# Editing a nanobody against a bacterial carrier domain

The target is a bacterial carrier domain-containing protein, possibly just one domain of it.

Target sequence: MSPNDLKLRDLLVEILLIDDEQYRDENGPDAIETWDSLAMVRIAMAVEEAFGYGMTPEEMVSLDSIGDIKAILRAHDTRFDG

Starting nanobody (VHH): QVQLQESGGGLVQAGGSLRLSCAASAAIPDDWPMGWYRQAPGKERAAAAAAIGGDYSDAADSVKGRFTISRDNAKNTVYLQMNSLKPEDTAVYYCAAILLGGRSQYYWGQGTQVTVSS

Computed backbone of the complex, before any changes:
């Protein structure tokens, strides 16, 4: 895993209280029951701190998966090559 | 449909304080997250400054210890207390709320200007 994958995994595991194996691009709020409105805001704040990109409320409500977070971060010069 | 209206912005000298208010047009459950975002001059995007919901509240690292978010459910109002202001805090400050669910929603206020002079 790349350093950026490790950073994103660790913050999601802490906020969502999930296992490392649940860190999969296809998993999102539908698959992870702890991913509610408050968790999404906590994720957005942690992502901004870790990666320097602040997700807007519009982006937050449009996210369907961890892969979507990565896509936003890739578009803003973050790399996830493992 | 909820409308958010910010107030309390203005011009202040560095080291000063301001208190922003965000009034909601209807009661918002206290477990719905609300937050303050700011867009500095020349930036394309607003950045989160603080968020609150249920028992959670926090401020972004860049303002931690200086900014405090709080909520008065009786007044349907969220506050941002800004202390020890610096010129880099100059921005338009927006109040926002999000709700994920069967029909995910967000609400965004009109913004209030804060200008911190050196």
């Amino acid at each position: 895993m790349s350093p950026n994958d490790l950073k994103l995994r660790d913050l999601l595991v802490e906020i969502l209280l999930i296992d490392d194996e649940q860190y999969r691009d296809e998993n999102g709020p539908d698959a992870i029951e702890t991913w509610d409105s408050l968790a999404m805001v906590r994720i957005a704040m942690a992502v901004e701190e870790a990666f320097g990109y602040g997700m807007t409320p519009e982006e937050m409500v449009s996210l369907d998966s961890i892969g979507d977070i990565k896509a936003i971060l890739r578009a803003h010069d973050t790399r996830f090559d493992g | 449909q909820v409308q958010l209206q910010e107030s309390g912005g203005g011009l202040v000298q560095a080291g000063g304080s301001l208190r922003l208010s965000c009034a909601a047009s209807a009661a918002i459950p206290d477990d719905w997250p609300m937050g303050w975002y700011r867009q500095a001059p020349g930036k394309e995007r607003a950045a989160a400054a603080a968020a609150i919901g249920g028992d959670y509240s926090d401020a972004a690292d860049s303002v931690k210890g200086r900014f405090t978010i709080s909520r008065d459910n009786a007044k349907n109002t969220v506050y941002l207390q800004m202390n020890s202001l610096k010129p880099e805090d100059t921005a338009v400050y927006y109040c926002a709320a999000i709700l994920l669910g069967g029909r995910s929603q967000y609400y965004w206020g009109q913004g209030t200007q804060v200008t911190v002079s050196s």

The site is largely helical, spanning target S37 to E49 and P57 to V61, with adjoining loops. Numbering is sequential along each chain, not by an antibody scheme. All structures and binding effects are computed with a model rather than measured. Each variant is built on, and compared with, the baseline, the best design so far.

## P33A + Q105S

P33A + Q105S outperforms the starting design in silico and becomes the baseline. In CDR1, A33 keeps proline's packing on target S37 and L38 but gives up V41, which binder A51 now meets. Binder D31 gains a backbone hydrogen bond to target S37, perhaps because removing proline relaxes the loop. CDR3 position 105 only grazes target V61 before and after.

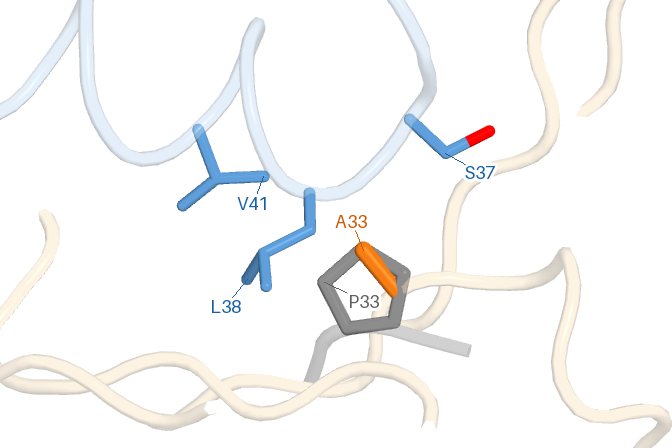
P33A beside target S37, L38 and V41, with the old side chain gray, the new one orange and target residues blue. Each close-up shows one of several predicted models, with close polar atoms joined by dashes; the description keeps to bonds found in a majority of the models.

## I98L + Y106V

I98L + Y106V is predicted to impair binding, so the baseline stays. Both edits lie in CDR3. L98 meets the same target residues as isoleucine, while V106 keeps target P57 and V61 but no longer reaches E58. Valine may cover this surface less well than a ring, although leucine's different branching could also matter.

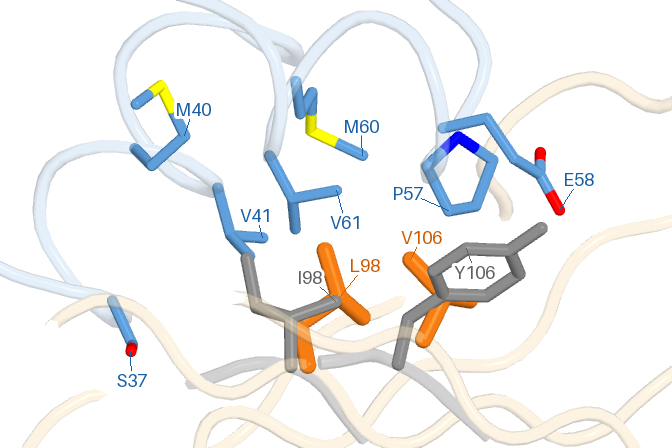
I98L + Y106V with target S37, M40, V41, P57, E58, M60 and V61.

## A50F + L100Y

A50F + L100Y underperforms in silico. F50 in CDR2 packs on target V41, and Y100 in CDR3 extends to target P29, W35, M60 and L63, hydrogen bonding to the L63 backbone. However, binder R45 loses target Y53, and binder A51 loses V41. The added bulk may unsettle contacts elsewhere.

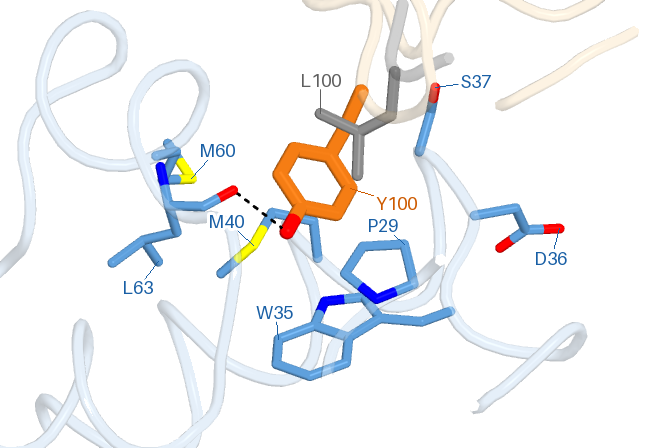
L100Y among target P29, W35, D36, S37, M40, M60 and L63.

## A51I + Y56G

Predicted binding is greatly impaired by A51I + Y56G, both in CDR2. Glycine gives up tyrosine's packing on target L38 and R42 and its hydrogen bond to R42. I51, though larger than alanine, loses target V41. Either loss could contribute.

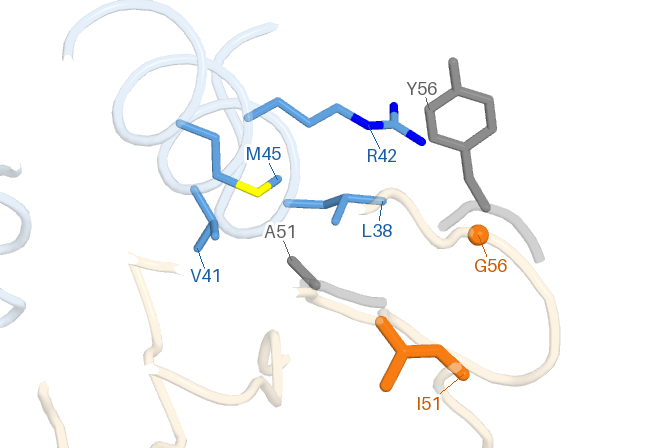
Y56G + A51I near target L38, V41, R42 and M45.

## Y56R + Y106F

Y56R + Y106F underperforms the baseline in silico. R56 forms a salt bridge with target D36, but replaces the hydrogen bond to target R42 with a close approach of like charges. F106 trades target E58 for M60, and binder D31 loses its bond to target S37. The salt bridge apparently does not offset these changes.

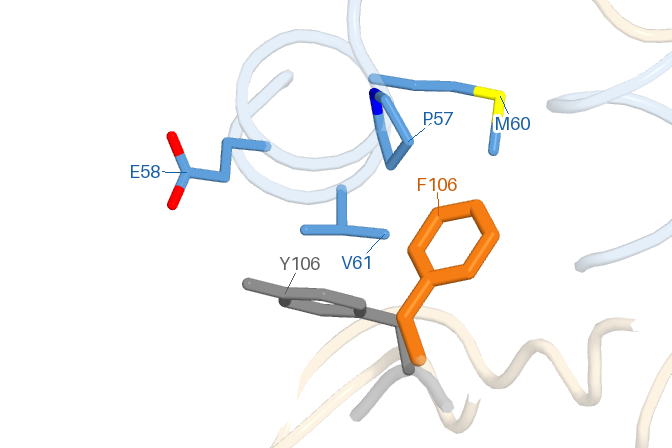
Y106F with target P57, E58, M60 and V61.

## A33D + A59V

A33D + A59V is predicted to impair binding severely. The model cannot place this variant reliably, so its contacts are unknown. Aspartate would bring charge beside hydrophobic target L38, a plausible cost. In CDR2, valine enlarges a residue that only skims target M45.

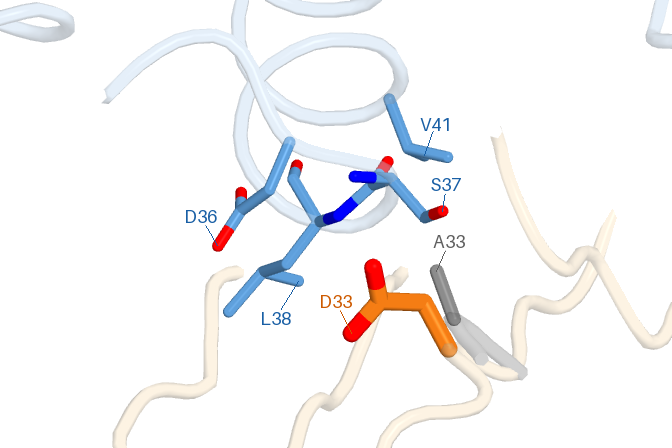
A33D near target D36, S37, L38 and V41, with the variant laid onto the earlier design's pose.

## Y56R + L99R

In silico, Y56R + L99R underperforms. R56 again pairs with target D36 and packs on L38, but lacks tyrosine's bond to R42. R99 in CDR3 stays marginal to the interface, as leucine is, and binder R45 loses target Y53. Both R56 variants fall short, suggesting that reaching target D36 is a poor exchange for R42.

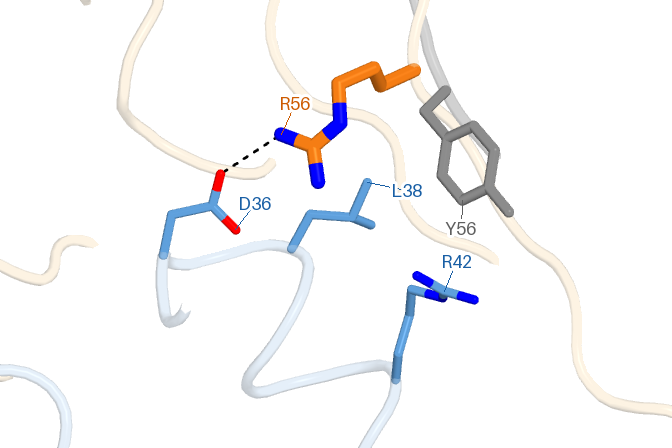
Y56R with target D36, L38 and R42.

## D58N + Y106R

D58N + Y106R underperforms by a wide margin in silico, and no dependable binding arrangement emerges. In the baseline, CDR2's D58 forms a salt bridge with target R42, which neutral asparagine cannot do. Arginine would also put charge where Y106 covers nonpolar target P57 and V61. Either could be costly.

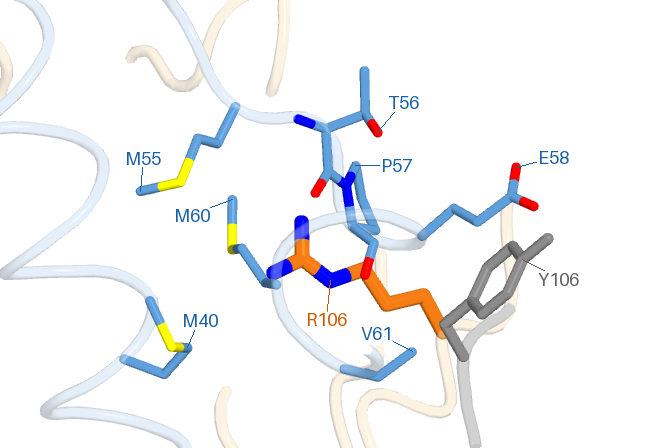
Y106R near target M40, P57, E58, M60 and V61, with the variant laid onto the earlier design's pose.

## I52Y + I98Y

I52Y + I98Y is predicted to impair binding. Y52 in CDR2 turns a glancing contact into packing on target S37 and L38, while Y98 loses target V61. The binder shifts, and its D31 and A33 both lose target S37. The two rings may be too bulky for the earlier fit.

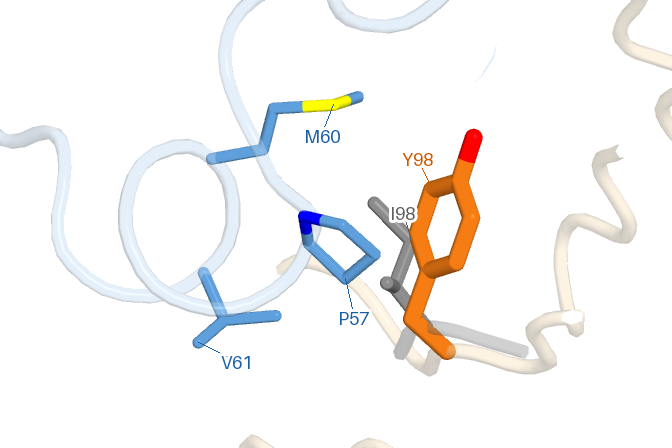
I98Y with target P57, M60 and V61, the old binder laid onto the new pose.

## D31N + Y56F

D31N + Y56F strongly underperforms in silico. N31 retains the backbone bond to target S37. F56 still packs on target L38 and R42 but, lacking a hydroxyl, loses the hydrogen bond to R42. Binder I98 also loses target V61. These modest changes do not fully explain so large a drop.

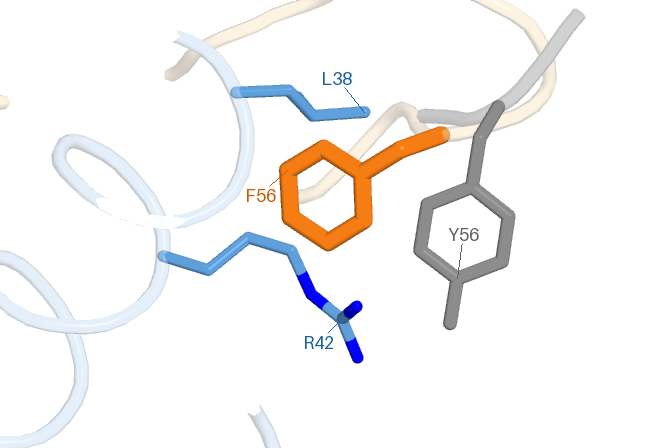
Y56F beside target L38 and R42.

## L100V + S104A

L100V + S104A is predicted to improve binding greatly and becomes the baseline. V100 keeps leucine's packing on target D36, S37 and M40 and its backbone bond to S37, but releases V61. A104, also in CDR3, packs on target V61, which serine only brushes. Two compact nonpolar side chains may share this surface better, though their contributions cannot be separated. Binder R45 also bonds to the target G54 backbone.

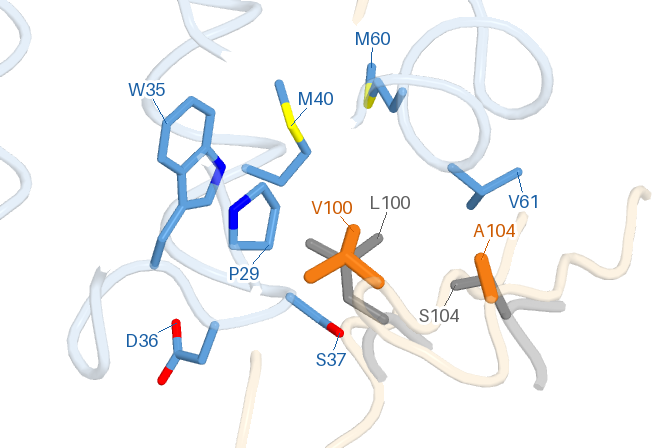
L100V + S104A with target P29, W35, D36, S37, M40, M60 and V61.

## W32E + G53I

Against the new baseline, W32E + G53I underperforms markedly in silico. I53 in CDR2 gains packing on target S37 and L38 while binder A33 loses both, suggesting competition for space. CDR1 position 32 has little target contact either way, so any cost of losing tryptophan may lie within the binder.

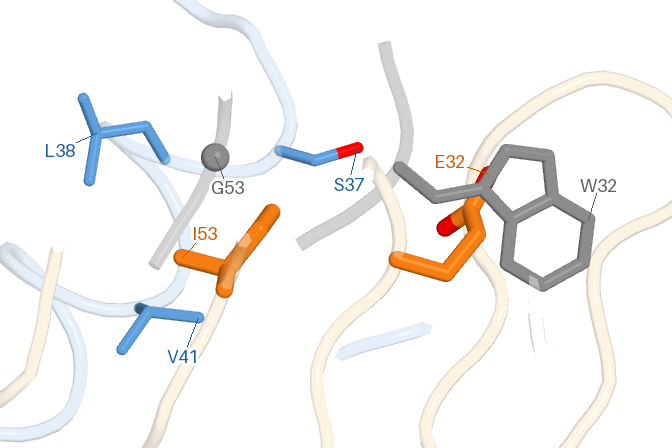
G53I + W32E near target S37, L38 and V41.

## G53P + Y106F

A large impairment of binding is predicted for G53P + Y106F. F106 retains tyrosine's partners, while P53 makes no lasting target contact. Binder A33 loses target L38, and binder R45 loses its bonds to target Y53 and G54. Together with G53I, this suggests that CDR2 benefits from glycine's small size or backbone freedom.

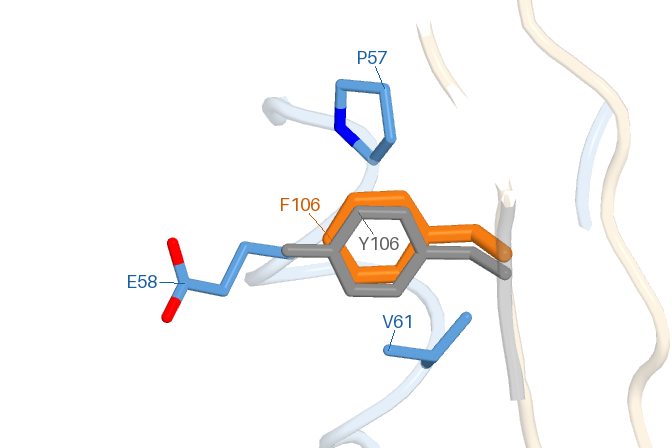
Y106F with target P57, E58 and V61.

## D31Y + S105G

D31Y + S105G underperforms heavily in silico. Y31 loses the backbone bond to target S37, and binder R45 loses a salt bridge with target E59. G105 remains peripheral, like serine. A bulky ring may displace CDR1, or glycine may loosen CDR3.

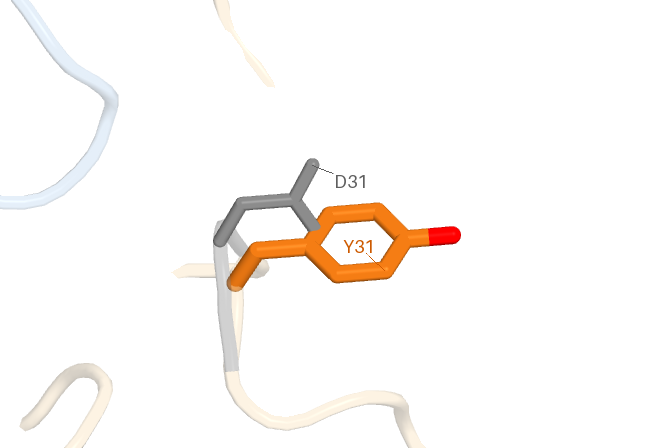
D31Y, with no target residue close enough to be drawn.

## Y56E + Y106F

Y56E + Y106F leaves predicted binding about unchanged, and the baseline is kept. Y56, which in this baseline only grazes target L38, gives way to a glutamate that forms a salt bridge with target R42. F106 keeps target P57, E58 and V61. Both edits seem tolerated, unless their effects cancel.

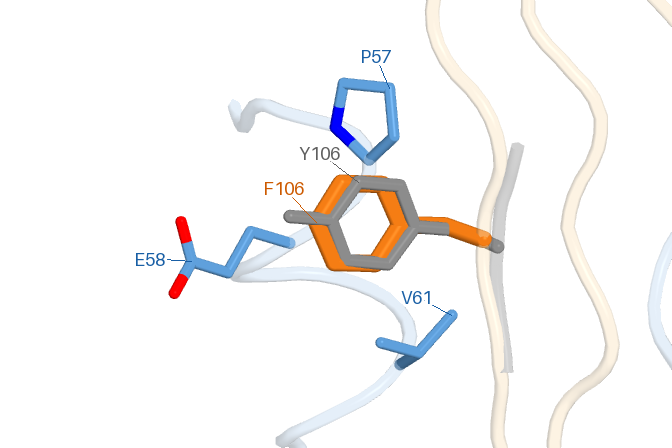
Y106F against target P57, E58 and V61.

## A104P + Y106P

A104P + Y106P is predicted to impair binding sharply, and the model finds no reliable placement. The edits remove the ring that covers target P57, E58 and V61 and alter A104, which also packs on target V61. Two nearby prolines probably distort CDR3 as well.

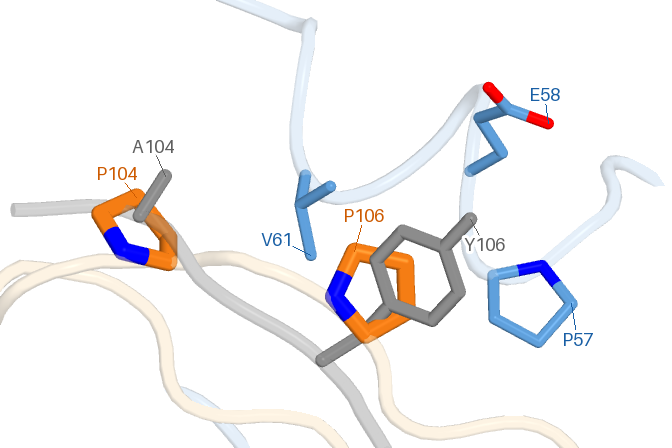
Y106P + A104P near target P57, E58 and V61.

## A33V + Y106F

In silico, A33V + Y106F underperforms substantially. Both residues keep their partners, but binder R45 loses target E59, binder D58 loses target M45, and binder I98 loses target M40. Since F106 appears tolerated alongside E56, valine's extra bulk against target S37 and L38 is the likelier cause.

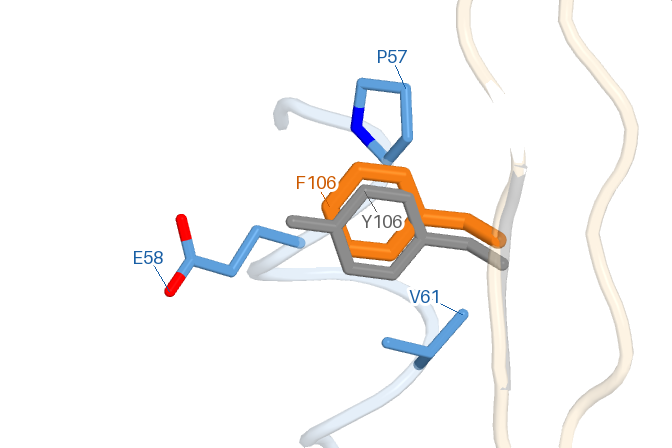
Y106F beside target P57, E58 and V61.

## I98F + Y106F

I98F + Y106F is predicted to impair binding. F106 again holds its contacts, while F98 keeps target V41, P57, M60 and V61 but loses M40. Binder Y37 also loses target M60. Variants with leucine, tyrosine or phenylalanine at 98 all fall short, suggesting that isoleucine's shape suits this hydrophobic patch.

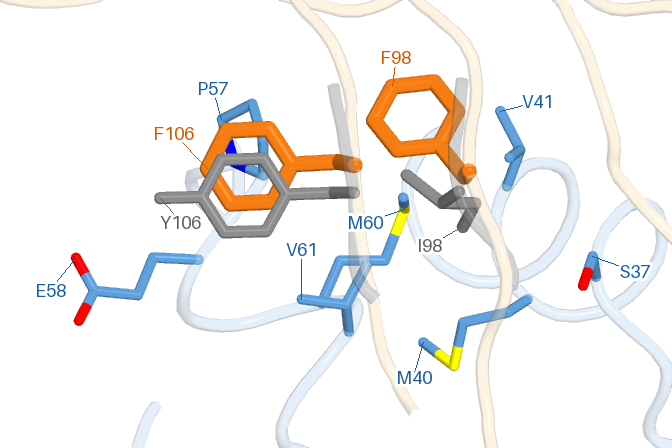
I98F + Y106F with target S37, M40, V41, P57, E58, M60 and V61.

## The resulting design

The best design carries P33A + Q105S + L100V + S104A. It far outperforms the start in silico, with a confidently predicted interface.

Final sequence: QVQLQESGGGLVQAGGSLRLSCAASAAIPDDWAMGWYRQAPGKERAAAAAAIGGDYSDAADSVKGRFTISRDNAKNTVYLQMNSLKPEDTAVYYCAAILVGGRASYYWGQGTQVTVSS

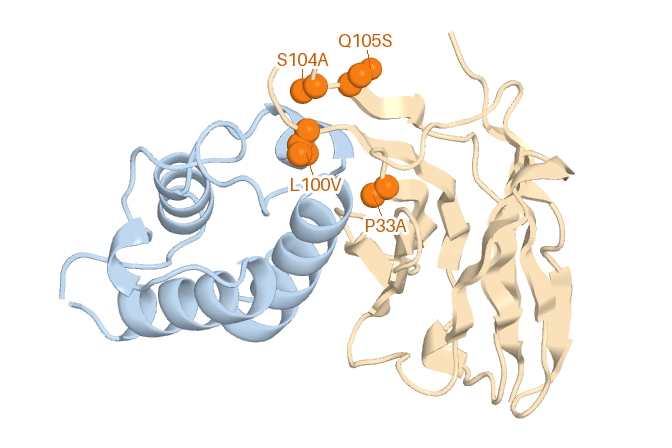
The whole final complex, with the target pale blue, the binder pale orange and side chains that differ from the start as orange spheres.

## What this target wants from a binder

Because edits come in pairs, preferences at single positions are inferences. The predictions favor compact nonpolar side chains over target M40, V41, P57, M60 and V61, supplied by binder I98, V100 and A104. An aromatic residue at binder 106 covers the edge, and framework Y37 and W108 add packing on target P57.

Around target S37 and L38, they favor a small residue at binder 33, glycine at 53, and backbone hydrogen bonds from D31 and V100. Target R42 appears to suit an acidic partner, as binder D58 provides, while framework R45 engages target Y53, G54 and E59.

The predictions argue against added bulk at binder 31, 33, 53, 98 and 100, arginine at 56, and prolines at 104 and 106. A new contact or salt bridge is not enough in these models, and it often comes with losses elsewhere in the interface.